Reshaping a nanobody against a putative restriction endonuclease domain

A tyrosine sits in one of the target's loops, with an isoleucine on one side and two acidic residues on the other. The target is a putative restriction endonuclease domain-containing protein from Eubacteriales, and the binder is a 123-residue nanobody. Every structure and every effect on binding here is computed, not measured.

Target sequence: MAAPPNRGHQRIVGELYTIINNYIKKKNGRCEVDIAPFAVFLNEDDNNYVEPDISVICDEDKLNDRGCSGAPDWIIEVVSPSSRRMDYIIKLFKYRTAGVREYWIVDPEKNRITVYDFDEENGGEYSFDDVISCGIYEDLMIDFKDLQIK

Starting nanobody: EVQLVESGGGLVQPGGSLRLSCAASGFKFSRKGMSWVRQAPGKGLEWIGRIWSEGGTDYNPSLESLVTISRDNSKNTLYLQMNSLRAEDTATYYCARESGYYKSPGIGNLGYWGQGTTVTVSS

Backbone model:
Amino acid sequence: MAAPPNRGHQRIVGELYTIINNYIKKKNGRCEVDIAPFAVFLNEDDNNYVEPDISVICDEDKLNDRGCSGAPDWIIEVVSPSSRRMDYIIKLFKYRTAGVREYWIVDPEKNRITVYDFDEENGGEYSFDDVISCGIYEDLMIDFKDLQIK
Amino acid sequence: EVQLVESGGGLVQPGGSLRLSCAASGFKFSRKGMSWVRQAPGKGLEWIGRIWSEGGTDYNPSLESLVTISRDNSKNTLYLQMNSLRAEDTATYYCARESGYYKSPGIGNLGYWGQGTTVTVSS
């Protein structure tokens, strides 16, 4: 993010983390939810190193002291104006090719959540007025009305 | 629509072996965890085991030495191999889809079920 203050960004990341992590704990889920800064090495042997806003990792063998070795199951990026091209274009390609299964782009300025399901050739575009579910936990429903900032 | 169709059931003698299949359609099989469950006549449901999309398995400890679960993601097919069968293994066997990634095994988080295939172990 190029702009210095990103309170709205951090608020949305924090709320999403809380919703997802609380669900996983209540349901005794096996996945771990991590927020940036958190290193994700999309390949074992190179510098393909990213710090997604939110990573959900369901294969514990990928987790180590450095962060995550390999692709998380689900990545969520919260967009700022300076990061928009990166999130919509460059990271989309990186995550798809690395084997990420689900990728959400949360764009509060555009009132848009874009969901990519890389395994099923589907997804959707939603607004912050919507309730959205994910493929990783089918009954986890995220009400984006609760995440509206400003 | 999600469909799960079991096959391979039938009559088998005690001590015998049997391989059940579950053909999946209407969803991305390679992305979902799957379970086998059985119900003996007059009894409740008994969870047998599960297999995750990457191949990791969990088994009911009382059945672990008897069964092996595998999957072929290229054929959208789940398998249950049963060995050293006994009369008490007579049951209807169901495949079912996990609704998420849960540590606790069992039937409580299974969203879609097949119609079942019947295995009878009798001399």

Numbering runs sequentially along each chain, without an antibody scheme, and that tyrosine is Tyr137. The binder's third loop, CDR3, rests Tyr101 and Tyr102 against it while making backbone hydrogen bonds to target Asn28, Arg30 and Glu138. CDR1 reaches target Asp119, and CDR2 meets target Arg30 and Arg101. All edits are in the binder, and each candidate is compared with the parent, the best design so far.

1. Problem: Does Tyr102 to Lys bring stronger binding than the parent's? Solution: No, predicted binding weakens greatly. In the parent, this CDR3 tyrosine hydrogen-bonds to target Tyr23 and Asp139 and lies against Lys27 and Tyr137. The candidate cannot be placed reliably. Lysine probably fails to replace the flat ring, and it would bring a positive charge near target Lys27. The parent stays.

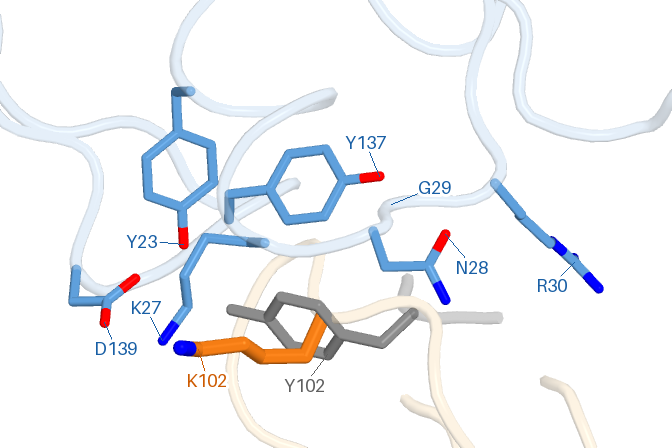
Tyr102 to Lys overlaid on the parent's pose, with the old side chain gray, the new one orange and target residues, including Tyr23, Lys27 and Tyr137, blue. The close-ups each come from a single predicted structure, whose polar contacts are dashed; the text counts only contacts that most of the models share.

2. Problem: Is the Lys28 to His candidate likely to gain or lose affinity? Solution: Likely neither; predicted affinity holds. In CDR1, lysine touches target Asp119 and hydrogen-bonds to its backbone. Histidine keeps the contact without the bond, which suggests that this bond contributes little here. Lys28 is retained.

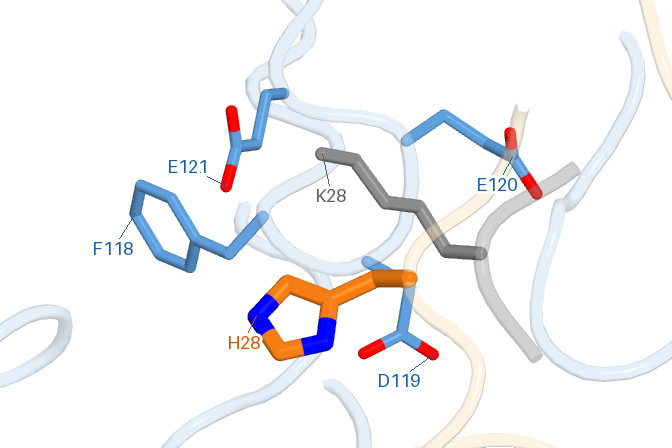
Lys28 to His, with target Phe118, Asp119 and Glu120.

3. Problem: What does Arg31 to Asn do to affinity? Solution: It raises the predicted affinity. Arginine at this CDR1 position simply leans on target Asp119. Asparagine hydrogen-bonds to that aspartate, and also contacts target Arg101, bonding to it through the binder's backbone. Nearby, binder Lys28 gains a backbone-to-backbone bond with Asp119, and binder Lys32 moves its salt bridge from target Glu138 to Asp119. A shorter, neutral side chain may help the loop settle in this particular parent. The edit carries forward.

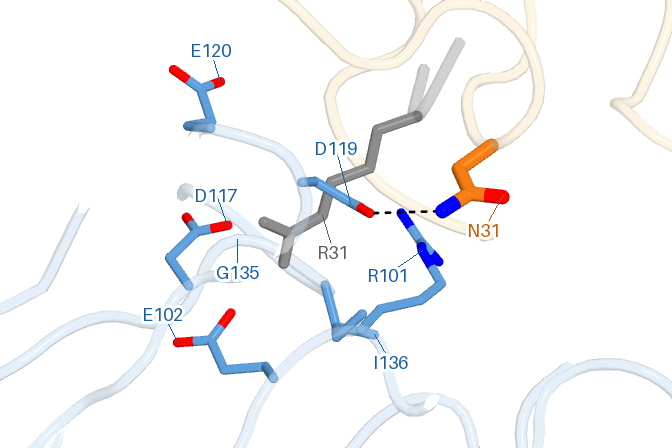
Arg31 to Asn, with target Arg101 and Asp119.

4. Problem: Would you expect Ser99 to Arg with Gly100 to Trp to loosen the binder's hold? Solution: Yes, the modelled hold loosens sharply. In CDR3, Ser99 lies against target Glu138, backbone bonded to backbone, while Gly100 only grazes target Ile136 and Tyr137. With two bulky replacements, no dependable pose emerges. Crowding is plausible, though this pair alone cannot show which edit is responsible. Both are dropped.

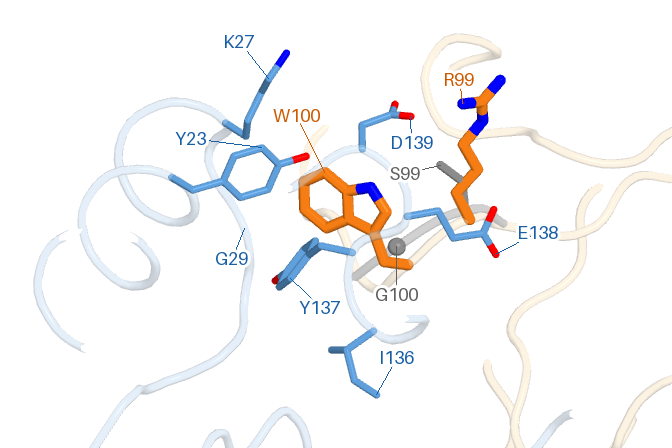
Ser99 to Arg and Gly100 to Trp overlaid on the parent's pose, with target Ile136, Tyr137 and Glu138.

5. Problem: Does Lys28 to Thr tend to improve or spoil binding? Solution: In this parent, it is predicted to spoil it. Lys28 rests on target Asp119 and shares a backbone hydrogen bond with it. Threonine is shorter and branches near the backbone, which might disturb that arrangement, but the candidate's pose is too uncertain to supply an explanation. The parent stands.

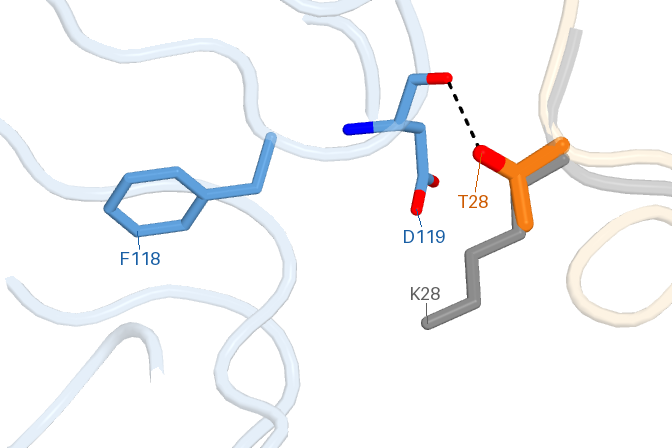
Lys28 to Thr, with target Phe118 and Asp119.

6. Problem: Which binds more strongly, the Gly100 to Trp candidate or the parent? Solution: The parent, by a wide predicted margin. This isolates one edit from candidate 4, and it is enough to leave the binder without a reliable placement. Glycine's faint contact with target Ile136 and Tyr137 need not mean there is space to fill: the loop may depend on its small size or unusual backbone freedom. Gly100 stays.

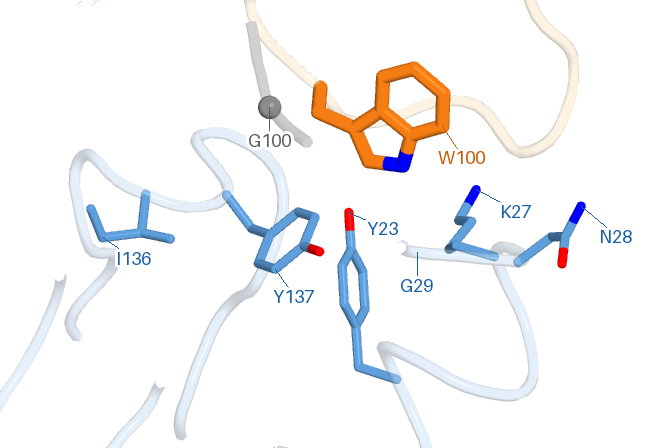
Gly100 to Trp overlaid on the parent's pose, with target Tyr23, Ile136 and Tyr137.

7. Problem: Do Lys28 to Thr, Ser99 to Leu and Tyr101 to Pro together bring stronger binding? Solution: Yes, stronger binding is predicted. Thr28 hydrogen-bonds to target Glu120 and the backbone of Asp119. Leu99 keeps the backbone bond to target Glu138 and extends its packing to Asp139. Pro101 gives up tyrosine's contacts with target Arg101 but still sits against Arg30, Cys31, Cys58, Ile136 and Tyr137, with its backbone bonds intact. Its compact ring may suit this largely nonpolar patch and stiffen CDR3. Elsewhere, binder Asn109 gains a hydrogen bond to target Lys27, and binder Lys32 returns from Asp119 to Glu138. Binder Asn31 loses its bond to target Arg101, and binder Arg97 loses a salt bridge to target Glu120. No single edit can take the credit, and Thr28 was unfavorable alone. All three carry forward.

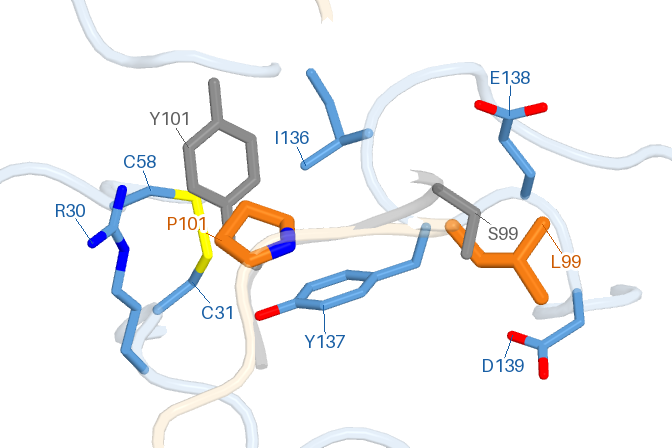
Ser99 to Leu and Tyr101 to Pro, with target Arg30, Cys31, Cys58 and Ile136 through Asp139.

8. Problem: Is Leu99 to His likely to gain or lose affinity? Solution: The prediction is a large loss. Leucine lies along target Glu138 and Asp139, whereas the histidine candidate finds no convincing pose. Since serine and leucine both allow the backbone bond to Glu138, the trouble may be the shape of histidine's rigid ring. Leu99 remains.

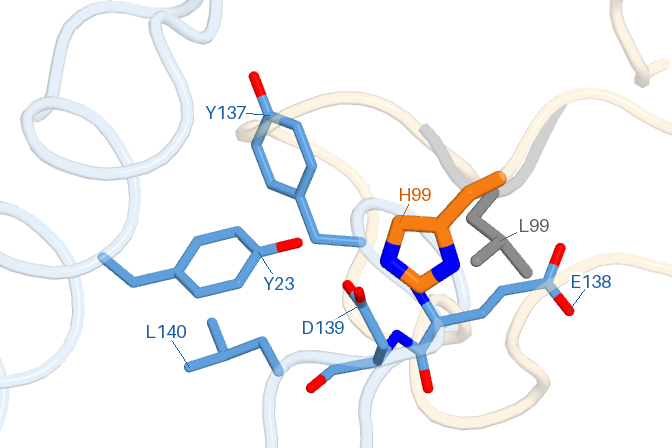
Leu99 to His overlaid on the parent's pose, with target Tyr137, Glu138 and Asp139.

9. Problem: What do Gly100 to Tyr and Gly106 to Asp do to affinity? Solution: They lower the computed affinity steeply. Gly100 brushes target Ile136 and Tyr137, and Gly106, further along CDR3, has no consistent target contact. The candidate's placement is unresolved. A ring at position 100 recalls candidate 6, although losing flexibility at 106 could also matter. Both glycines stay.

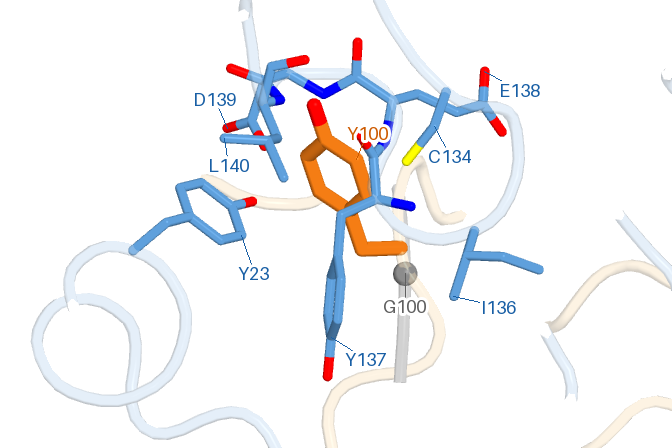
Gly100 to Tyr overlaid on the parent's pose, with target Ile136, Tyr137 and Glu138.

10. Problem: Would you expect Tyr102 to Leu to loosen the hold? Solution: Yes, the predicted hold is far looser. Leucine is hydrophobic, but it has neither a hydroxyl for target Tyr23 and Asp139 nor a flat face for target Lys27 and Tyr137, and no trustworthy pose results. With both lysine and leucine faring badly, charge alone is an unlikely explanation; the site seems to want tyrosine's ring, its hydroxyl or both. Tyr102 is kept.

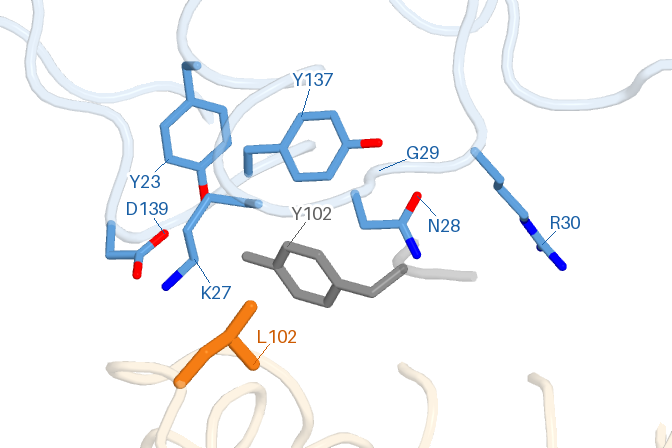
Tyr102 to Leu overlaid on the parent's pose, with target Tyr23, Lys27, Tyr137 and Asp139.

11. Problem: Do Gly100 to Asn, Tyr102 to Ser and Asn109 to Thr tend to improve or spoil binding? Solution: They are predicted to spoil it severely. These CDR3 edits add a side chain beside target Ile136, remove the ring that meets target Lys27 and Tyr137, and replace a hydrogen-bond partner of Lys27. Any of them could contribute, and there is no firm pose to help separate them. None is kept.

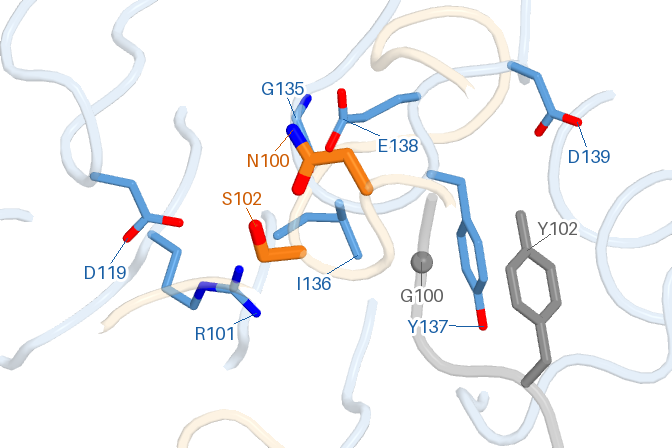
Gly100 to Asn and Tyr102 to Ser overlaid on the parent's pose, with target Ile136 through Asp139.

12. Problem: Which binds more strongly, the Asn31 to Arg candidate or the parent? Solution: The candidate is predicted to be stronger. By now, Asn31 makes only a hydrogen bond to target Asp119. Arginine forms a salt bridge there, packs against both Asp119 and target Arg101, and bonds to the latter through its own backbone, despite their like charges. This reverses candidate 3. The starting arginine lacked that salt bridge, so the intervening edits may have changed how CDR1 meets the target. Arg31 carries forward.

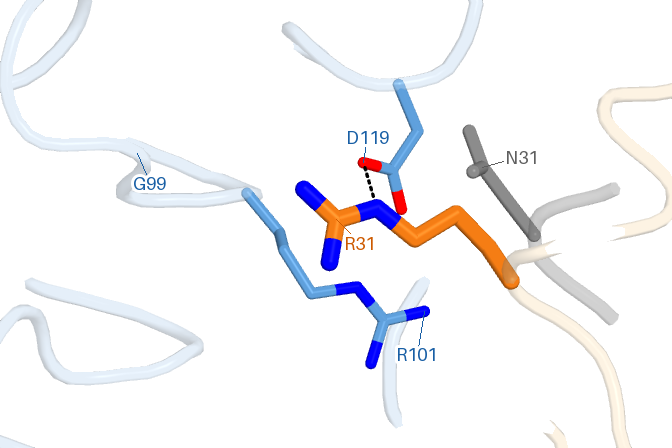
Asn31 to Arg, with target Gly99, Arg101 and Asp119.

13. Problem: Do Phe27 to Tyr and Ser104 to Asp bring stronger binding? Solution: Yes, modelled binding strengthens. In CDR1, either ring at position 27 only skims target Glu120. In CDR3, Asp104 preserves serine's hydrogen bond to target Asn28 and adds packing against it. A carboxylate is a good partner for an asparagine amide, but the edits arrive together, so the gain cannot be assigned to either. Both join the parent.

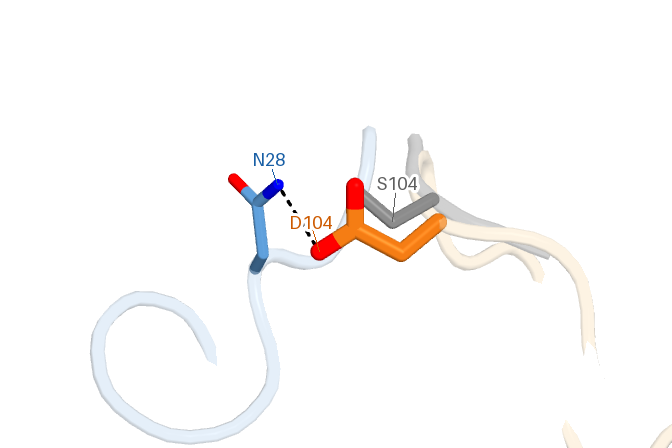
Ser104 to Asp, with target Asn28.

14. Problem: Is Tyr112 to Arg likely to gain or lose affinity? Solution: It is expected to lose affinity. Tyr112, at the end of CDR3, makes glancing contact with target Glu138. Arginine could in principle pair with that acid, yet it forms no lasting target contact. The contacts explain little here; perhaps tyrosine supports the loop's base. The edit is dropped.

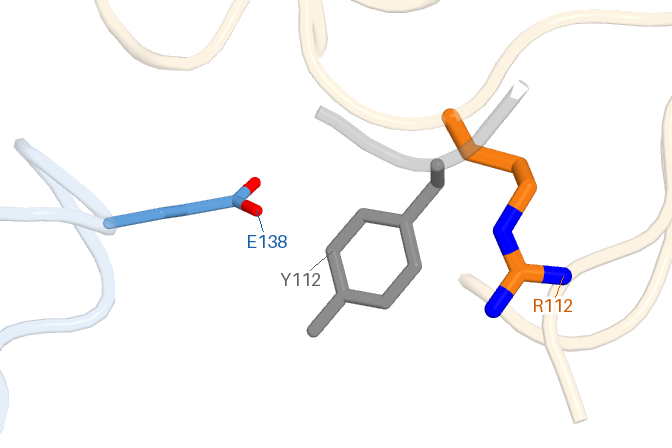
Tyr112 to Arg, with target Glu138.

15. Problem: What does Trp52 to Leu do to affinity? Solution: Nothing meaningful; predicted affinity holds steady. The CDR2 tryptophan lies against target Arg30, which leucine scarcely reaches. Binder Tyr102 also loses its bond to target Asp139, and binder Asp104 its packing against target Asn28. These contacts appear dispensable in this setting, but the candidate offers no gain, so Trp52 stays.

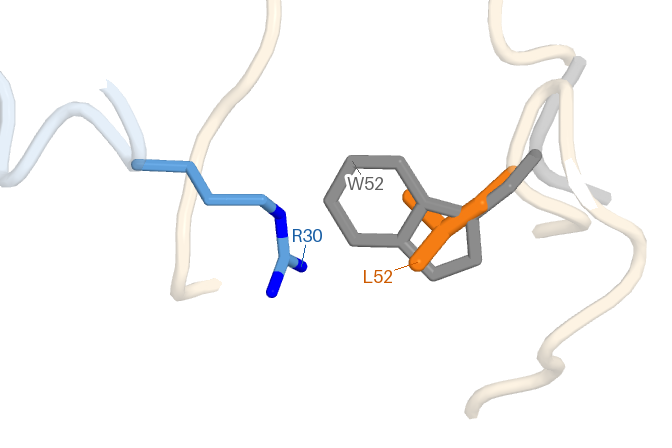
Trp52 to Leu, with target Arg30.

16. Problem: Would you expect Arg97 to His, Asp104 to Gln and Tyr112 to Lys to loosen the hold? Solution: Yes, the computed hold loosens. His97 makes a hydrogen bond to target Glu138 where arginine had a salt bridge, as fits a mostly neutral side chain. Gln104 gives up the hydrogen bond and nearly all contact with target Asn28, and Lys112 loses tyrosine's light touch on Glu138. All three CDR3 edits thin the interface, though their shares are unknown. The parent stays.

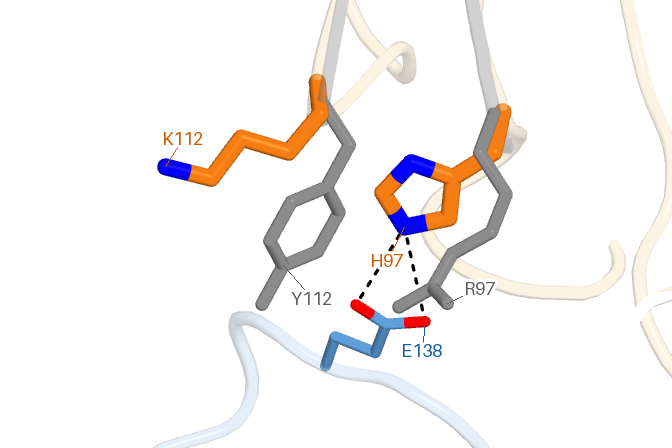
Arg97 to His and Tyr112 to Lys, with target Glu138.

The best design overall is candidate 13, predicted to bind far better than the start and modelled with a confident interface. It carries Phe27 to Tyr, Lys28 to Thr, Ser99 to Leu, Tyr101 to Pro and Ser104 to Asp.

Final nanobody: EVQLVESGGGLVQPGGSLRLSCAASGYTFSRKGMSWVRQAPGKGLEWIGRIWSEGGTDYNPSLESLVTISRDNSKNTLYLQMNSLRAEDTATYYCARELGPYKDPGIGNLGYWGQGTTVTVSS

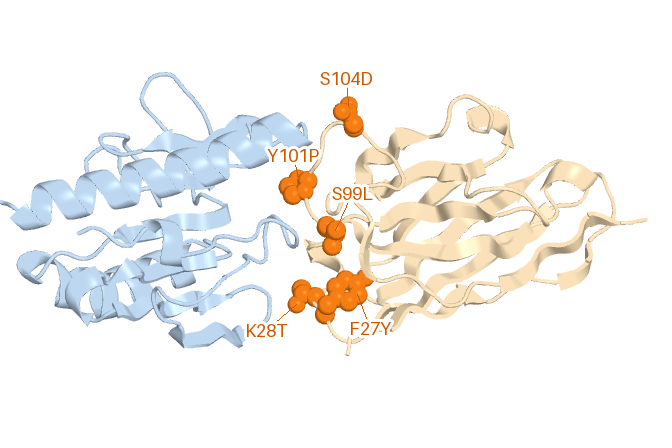
The whole final complex, with the target pale blue, the binder pale orange and side chains that differ from the start as orange spheres.

What does this target want? The predictions favor a CDR3 whose backbone bonds to two target loops, at Asn28 and Arg30 on one and Tyr137 and Glu138 on the other. Along that stretch of the binder, they favor glycine at 100 and tyrosine at 102, which combines ring packing with a hydrogen bond to target Tyr23. Leucine at 99, proline at 101 against the target's cysteines, and aspartate at 104 also fit, though each is supported only in combination with other edits.

Around this core, the favored design answers the target's acids with positive or polar side chains: binder Lys32 and Arg97 for Glu138, Arg31 for Asp119, and Thr28 for Glu120. Preferences at binder positions 28 and 31 appear to depend on the rest of the design, while position 52 accepts tryptophan or leucine. The predictions argue against bulk at 100, histidine at 99, a nonaromatic replacement at 102, and trading Tyr112 for a positive charge merely because an acid lies nearby.